Interviewer: The target is a YCII-related domain-containing protein from Luteimonas.

Target sequence: MMSTIGMASLLFLVIYGPGPAWEPGKPTREQPLQQHGSYMLDLHEQGVMREAGGFVDADGGAAVIFAVDERQARSILDTDPAIERGVMSYTLRQWAPLDWTALGERRRARREQEAAGAEHPAPEPAPQD

Starting nanobody, numbered sequentially like the target: QVQLVESGGGLVQAGGSLRLSCAASGSISFILSMGWYRQAPGKQRELVAAIILGVRTKYADSVKGRFTLSRDNAKNTVYLQMNSLKPEDTAVYYCNVKSRGDYWGQGTQVTVSS

Predicted starting complex, target first:
Amino acid sequence: MMSTIGMASLLFLVIYGPGPAWEPGKPTREQPLQQHGSYMLDLHEQGVMREAGGFVDADGGAAVIFAVDERQARSILDTDPAIERGVMSYTLRQWAPLDWTALGERRRARREQEAAGAEHPAPEPAPQD
Amino acid sequence: QVQLVESGGGLVQAGGSLRLSCAASGSISFILSMGWYRQAPGKQRELVAAIILGVRTKYADSVKGRFTLSRDNAKNTVYLQMNSLKPEDTAVYYCNVKSRGDYWGQGTQVTVSS
């Protein structure tokens, strides 16, 4: 797939649930969501949606999307036919996932540097918080 | 509900340039992407270039460095500047807008002769 260039993006968590037009007593797969599925495929193909899926143990699902700000994130979500028709609703949170692998590597490097310089006992590095 | 008006195709010699234009009109409250696809005879339609959410531009590898996609947000119009054209670029070029639906222009022929 082609690389995307020149966009600064934030990450947003989306939790989908039943909306006012959800058919009671029917699971997500039996709701009228064919156009929702097509829209989500478009988002994924365009590099806007990183991942998404239905909940195994509840109605609805979750997605991770890229947007430049919350206003754009809501515009993306409100364009979804399922949201427009009220079949689903959503909540939205901006989030900043940490790179725990990189944090661990930095802690290990600090510990190795402190051990290499230990004429005086070096303070043990604190866990990242 | 969305109409696309394409222009700018034609016949050009290899190494030449063309500029395609696509104006979108109608009920457009949100545009996920706007851009161009092309289809050569007997081949599948393929992405050429698209602007995503008005800010990110994607190009097919075969056109990078030769084609430039730009837009006029006020007019909902995209332009494809095609430089250093090759016979392999010969195709029908289709304007595409993705919104709540997926909209296509009628296509404009680009023919690049040796």

Designer: All structures and binding outcomes here are computed predictions, not measurements.

Interviewer: The first design is Y59S/S99G. The binder's Y59, in CDR2, grazes target M2, and its S99, in CDR3, grazes target Y39 and T79. Does predicted affinity rise or fall?

Designer: Neither; it is about unchanged. S59 has no steady contact and G99 still brushes T79, so the old side chains probably contribute little. The starting sequence remains the working design.

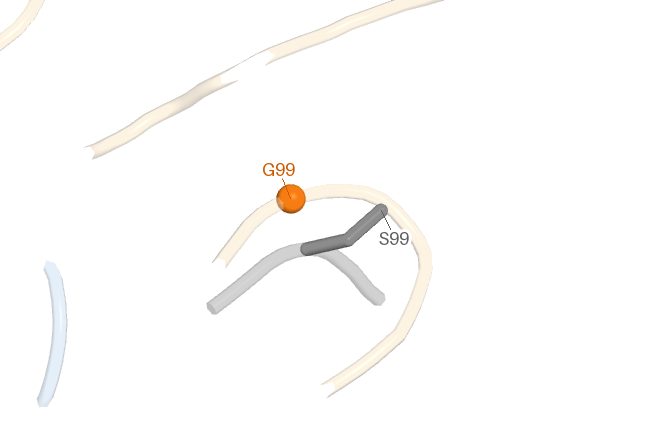
The binder's S99G edit, with no target residue near enough to draw; close-ups show old side chains in gray, new ones in orange and target residues in blue. Only one of the repeated predictions is pictured each time, with dashes for its possible hydrogen bonds; the text counts only contacts that most of the models share.

Interviewer: Can I order Y59V, replacing that same lightly touching tyrosine, without expecting to lose binding?

Designer: Yes, predicted binding holds steady. V59 makes a backbone-to-backbone hydrogen bond with target S3, while binder D102 sits near the like-charged target D42. With no net gain, the working design stays.

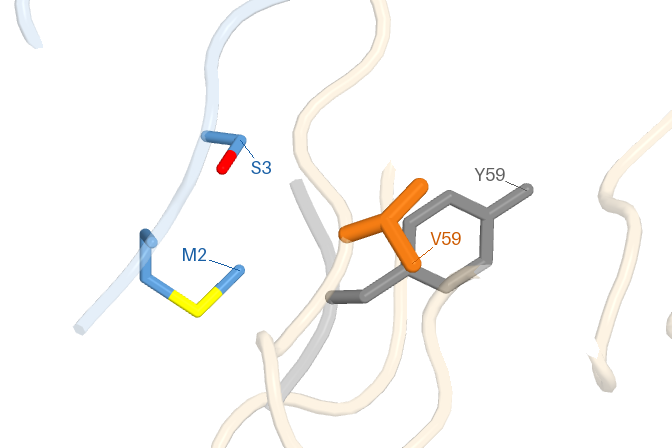
Y59V with target M2 and S3.

Interviewer: In S33A/L53F, the binder's S33 in CDR1 barely reaches target Q46, and its L53 in CDR2 rests against target V48, Q72 and I76. Is the modelled grip firmer?

Designer: No, it is weaker, and the binder cannot be placed confidently. Phenylalanine may be too bulky for the leucine's spot, but either edit could be responsible. Neither is kept.

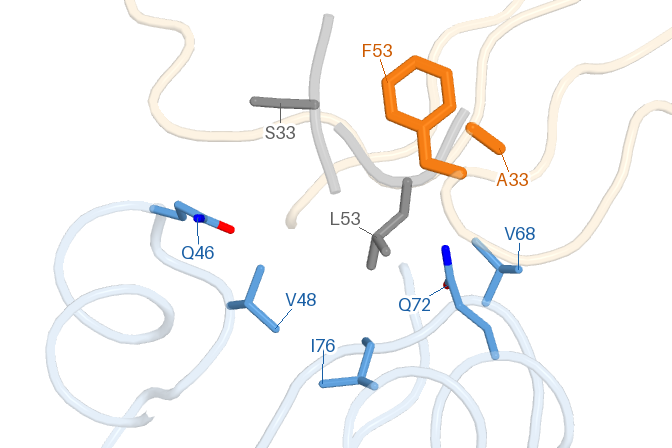
S33A/L53F with target Q46, V48, V68, Q72 and I76.

Interviewer: Does L53N alone, at that same contact, make predicted binding better or worse?

Designer: Worse, with no reliable pose, so L53 stays. Asparagine is near leucine in size but polar, which probably suits the hydrophobic target V48 and I76 poorly.

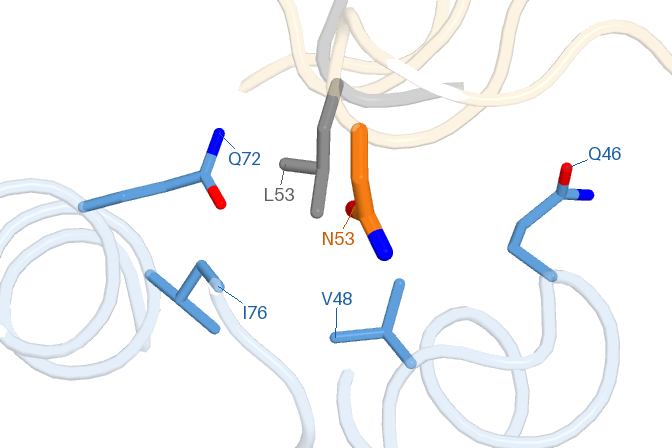
L53N laid onto the earlier design's pose, with target Q46, V48, Q72 and I76.

Interviewer: The binder's F30, in CDR1, lies against S75, I76 and T79 on a target helix. Does F30Y gain or lose predicted affinity?

Designer: It loses affinity, and its placement is uncertain. Tyrosine adds only a hydroxyl, so the site may lack room or a hydrogen-bond partner for it. F30 stays.

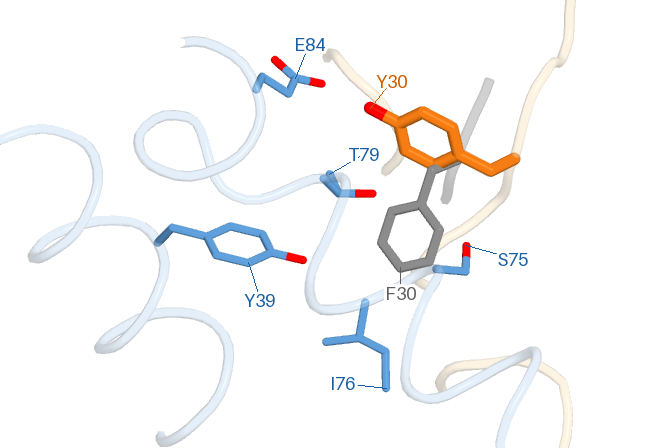
F30Y with target Y39, S75, I76, T79 and E84.

Interviewer: Can I order T57S/Y59V without an expected loss? In CDR2, T57 has no steady target contact, and Y59 only grazes target M2.

Designer: Yes, binding should hold steady in the model. S57 brushes target I5, and V59 has no lasting contact this time, so its earlier backbone bond looks incidental. The working design is unchanged.

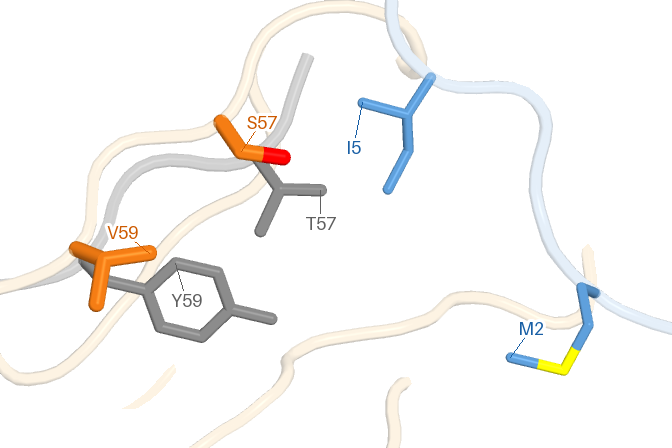
T57S/Y59V with target M2 and I5.

Interviewer: I'm curious about L32P. This CDR1 leucine nestles against target D42, L43 and Q46. Is the target predicted to be held more firmly?

Designer: No, less firmly, and no convincing pose emerges. Proline shortens the hydrophobic side chain and constrains the backbone, either of which could spoil the fit. We keep L32.

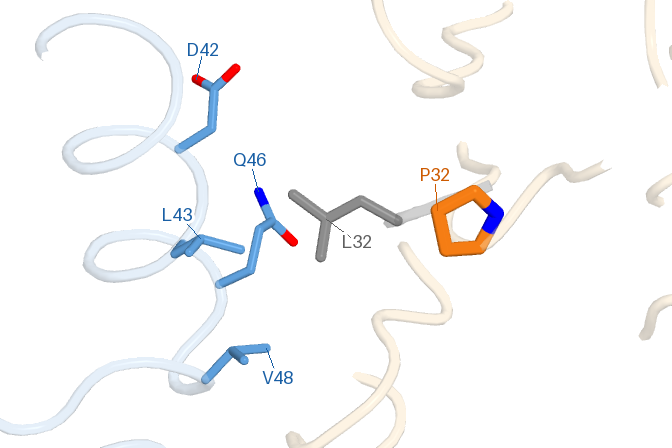
L32P laid onto the earlier design's pose, with target D42, L43, Q46 and V48.

Interviewer: The binder's R56, in CDR2, leans on target T4 and hydrogen-bonds to the backbone of target Q46. Is predicted binding better or worse with R56V?

Designer: Better. V56 packs against target T4 and I5, although the hydrogen bond goes and binder R100 loses its packing against target T79. A nonpolar side chain probably suits this patch better than a long, charged one. R56V enters the working design.

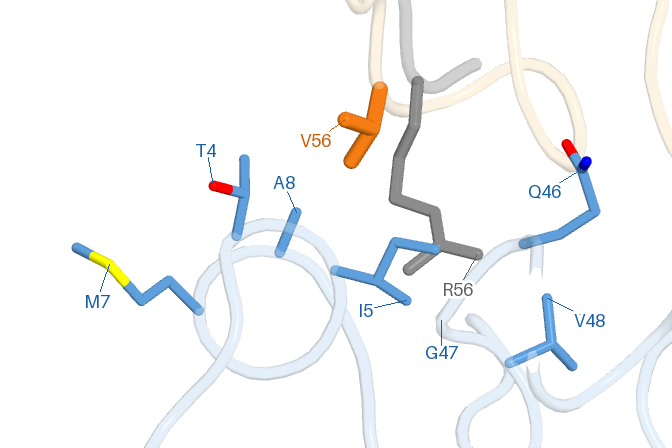
R56V with target T4, I5, M7, A8, Q46, G47 and V48.

Interviewer: On that background, does L32S gain or lose predicted affinity? It replaces the leucine against target D42, L43 and Q46.

Designer: It loses a great deal, leaving no trustworthy pose, and is dropped. Small, polar serine probably cannot cover target L43 as leucine does.

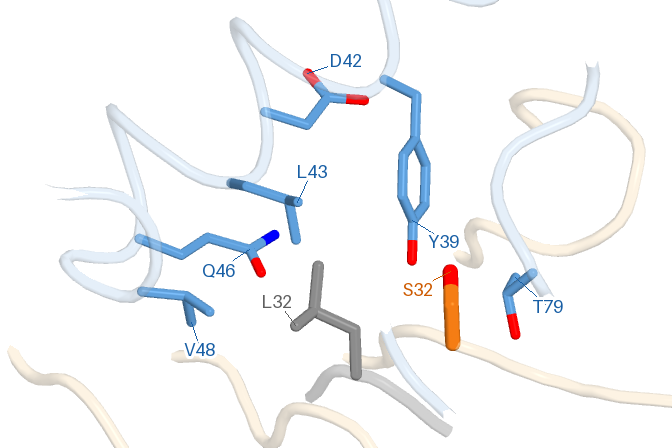
L32S with target Y39, D42, L43, Q46, V48 and T79.

Interviewer: Can I order L32Y, putting a larger side chain there, and expect to keep binding?

Designer: No, predicted binding drops sharply, and the placement is again unreliable. With proline, serine and tyrosine all faring worse, the site seems to need leucine's shape as well as its hydrophobicity. L32 stays.

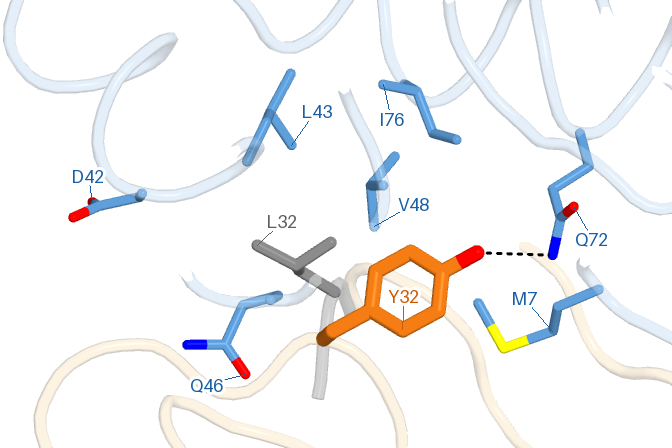
L32Y with target M7, D42, L43, Q46, V48, Q72 and I76.

Interviewer: The binder's G101, in CDR3, has no steady target contact. Does G101Y give a firmer modelled hold?

Designer: Yes, much firmer. Y101 hydrogen-bonds to target R85. Binder K98 now packs against target D42, and binder R100 returns to target T79 while losing its salt bridge with target E84. Tyrosine reaches a partner that glycine cannot, and may settle the whole loop. G101Y joins R56V in the working design.

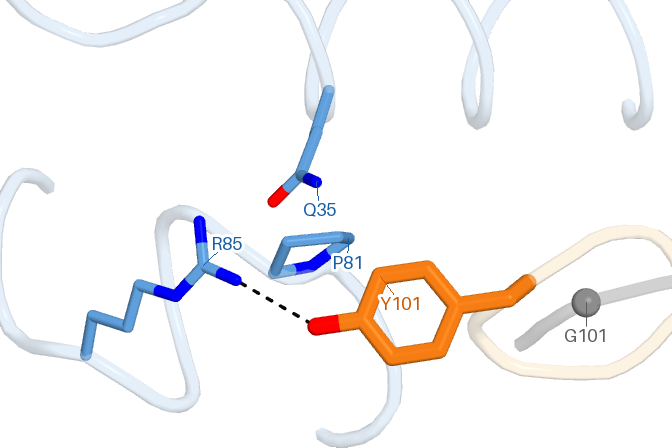
G101Y with target Q35, P81 and R85.

Interviewer: Next is K98R/R100H, in CDR3. K98 lies against target D42 and Q46. R100 lies along target T79, P81 and E84 and hydrogen-bonds to T79's backbone. Is predicted binding better or worse?

Designer: Far worse, with no dependable pose. Histidine lacks arginine's reach and is mostly uncharged, but this pair cannot show whether that matters. Both edits are dropped.

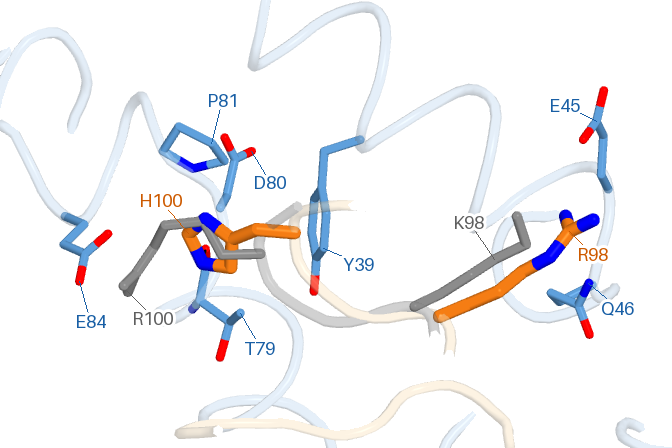
K98R/R100H with target Y39, E45, Q46, T79, D80, P81 and E84.

Interviewer: Does K98R alone, changing the lysine beside target D42 and Q46, gain or lose predicted affinity?

Designer: It loses heavily. R98 forms a salt bridge with target E45 and still meets Q46, but no longer packs against D42, and binder Y101 loses its bond to target R85. The broader arginine may shift the loop. This edit could account for the previous loss, leaving R100H's effect unknown. K98 stays.

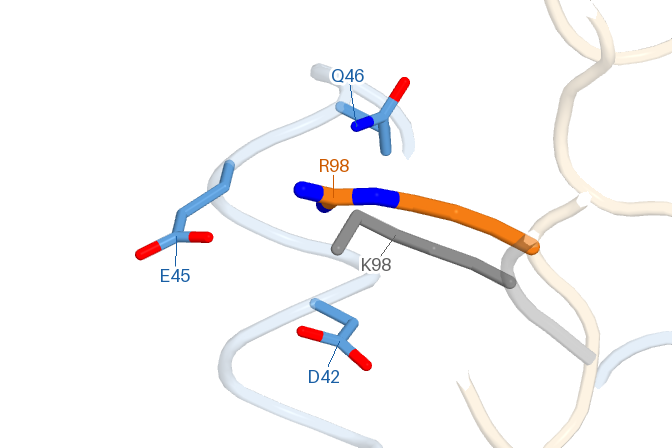
K98R with target D42, E45 and Q46.

Interviewer: Can I order F30I/I52L without an expected loss? F30 covers target S75, I76 and T79, and I52, in CDR2, touches target Q46.

Designer: No, predicted binding falls steeply and the pose is in doubt. Both edits preserve hydrophobicity, so shape is the likely problem, though I cannot assign it to either. Neither is carried forward.

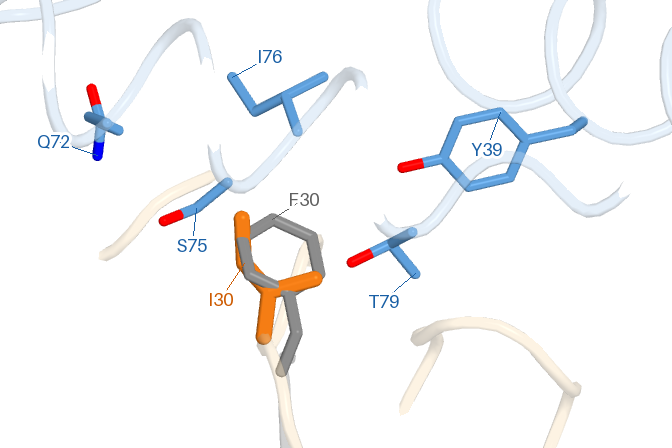
F30I, from the F30I/I52L design, with target Y39, Q72, S75, I76 and T79.

Interviewer: What about F30L alone, against that same helix? Is the target bound more firmly in the prediction?

Designer: No, less firmly. L30 touches the same target residues, and binder R100 regains its salt bridge with target E84. But binder L32 loses its packing against target D42 and Q46, and binder I52 against Q46. The phenyl ring may help seat those neighbours, so F30 stays.

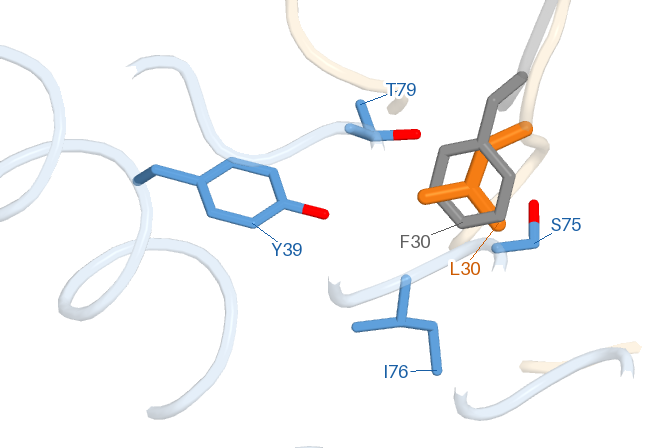
F30L with target Y39, S75, I76 and T79.

Interviewer: In V56F/D102N, the binder's V56 rests on target T4 and I5, and its D102, in CDR3, sits near target D42, also negative. Is predicted binding better or worse?

Designer: Better. F56 spreads across target I5, A8 and V68, while neutral N102 just brushes D42. Broader hydrophobic contact and relief of charge repulsion are both plausible reasons, and neither edit is tested alone. Both enter the working design.

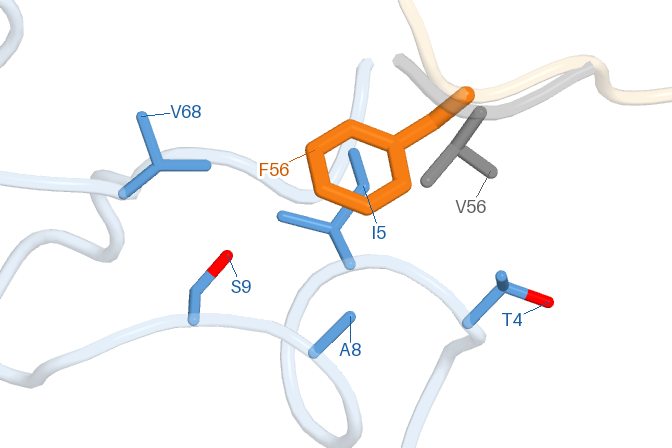
V56F, from the V56F/D102N design, with target T4, I5, A8, S9 and V68.

Interviewer: Y101L replaces the binder tyrosine that hydrogen-bonds to target R85. Does it gain or lose predicted affinity?

Designer: It loses a lot. L101 has no steady contact, binder S33 stops packing against target Q46, and binder K98 against target D42, although binder R100 bridges to target E84 again. Like glycine, leucine offers no side-chain hydrogen bond, which suggests that tyrosine's hydroxyl, perhaps with its ring, matters. Y101 stays.

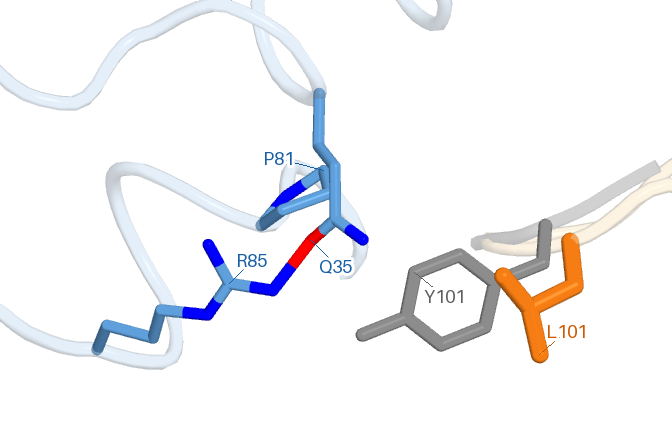
Y101L with target Q35, P81 and R85.

Interviewer: Which design is best overall?

Designer: The one carrying R56F/G101Y/D102N. It is predicted to bind far better than the starting nanobody, with moderate confidence in the modelled interface.

Its sequence: QVQLVESGGGLVQAGGSLRLSCAASGSISFILSMGWYRQAPGKQRELVAAIILGVFTKYADSVKGRFTLSRDNAKNTVYLQMNSLKPEDTAVYYCNVKSRYNYWGQGTQVTVSS

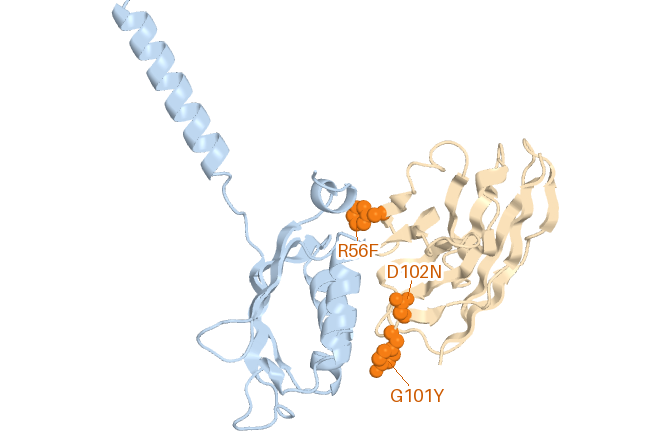
The whole final complex, with the target pale blue, the binder pale orange and side chains that differ from the start as orange spheres.

Interviewer: What does this target want from a binder?

Designer: The predictions favor closely fitted hydrophobic side chains in CDR1 and CDR2: F30 against target S75, I76 and T79, L32 against target D42, L43 and Q46, and L53 against target V48, Q72 and I76. Position 56 favors a nonpolar residue near target I5, with phenylalanine in the best design. Around these, binder S33 and I52 meet target Q46, and binder K58 hydrogen-bonds to the backbone of target E45.

In CDR3, they favor lysine at 98 against target D42 and Q46, and tyrosine at 101 to reach target R85. Binder R100 lies along target T79, P81 and E84 and bonds to the backbone of D78 and T79. A neutral residue at 102 may help beside target D42. The edits tried at binder positions 57, 59 and 99 make little difference.

The predictions argue against adding polarity or changing shape at the hydrophobic anchors 30, 32 and 53. They also warn against pursuing salt bridges at the cost of fit: those to target E45 and E84 appear in weaker designs that lose contacts elsewhere.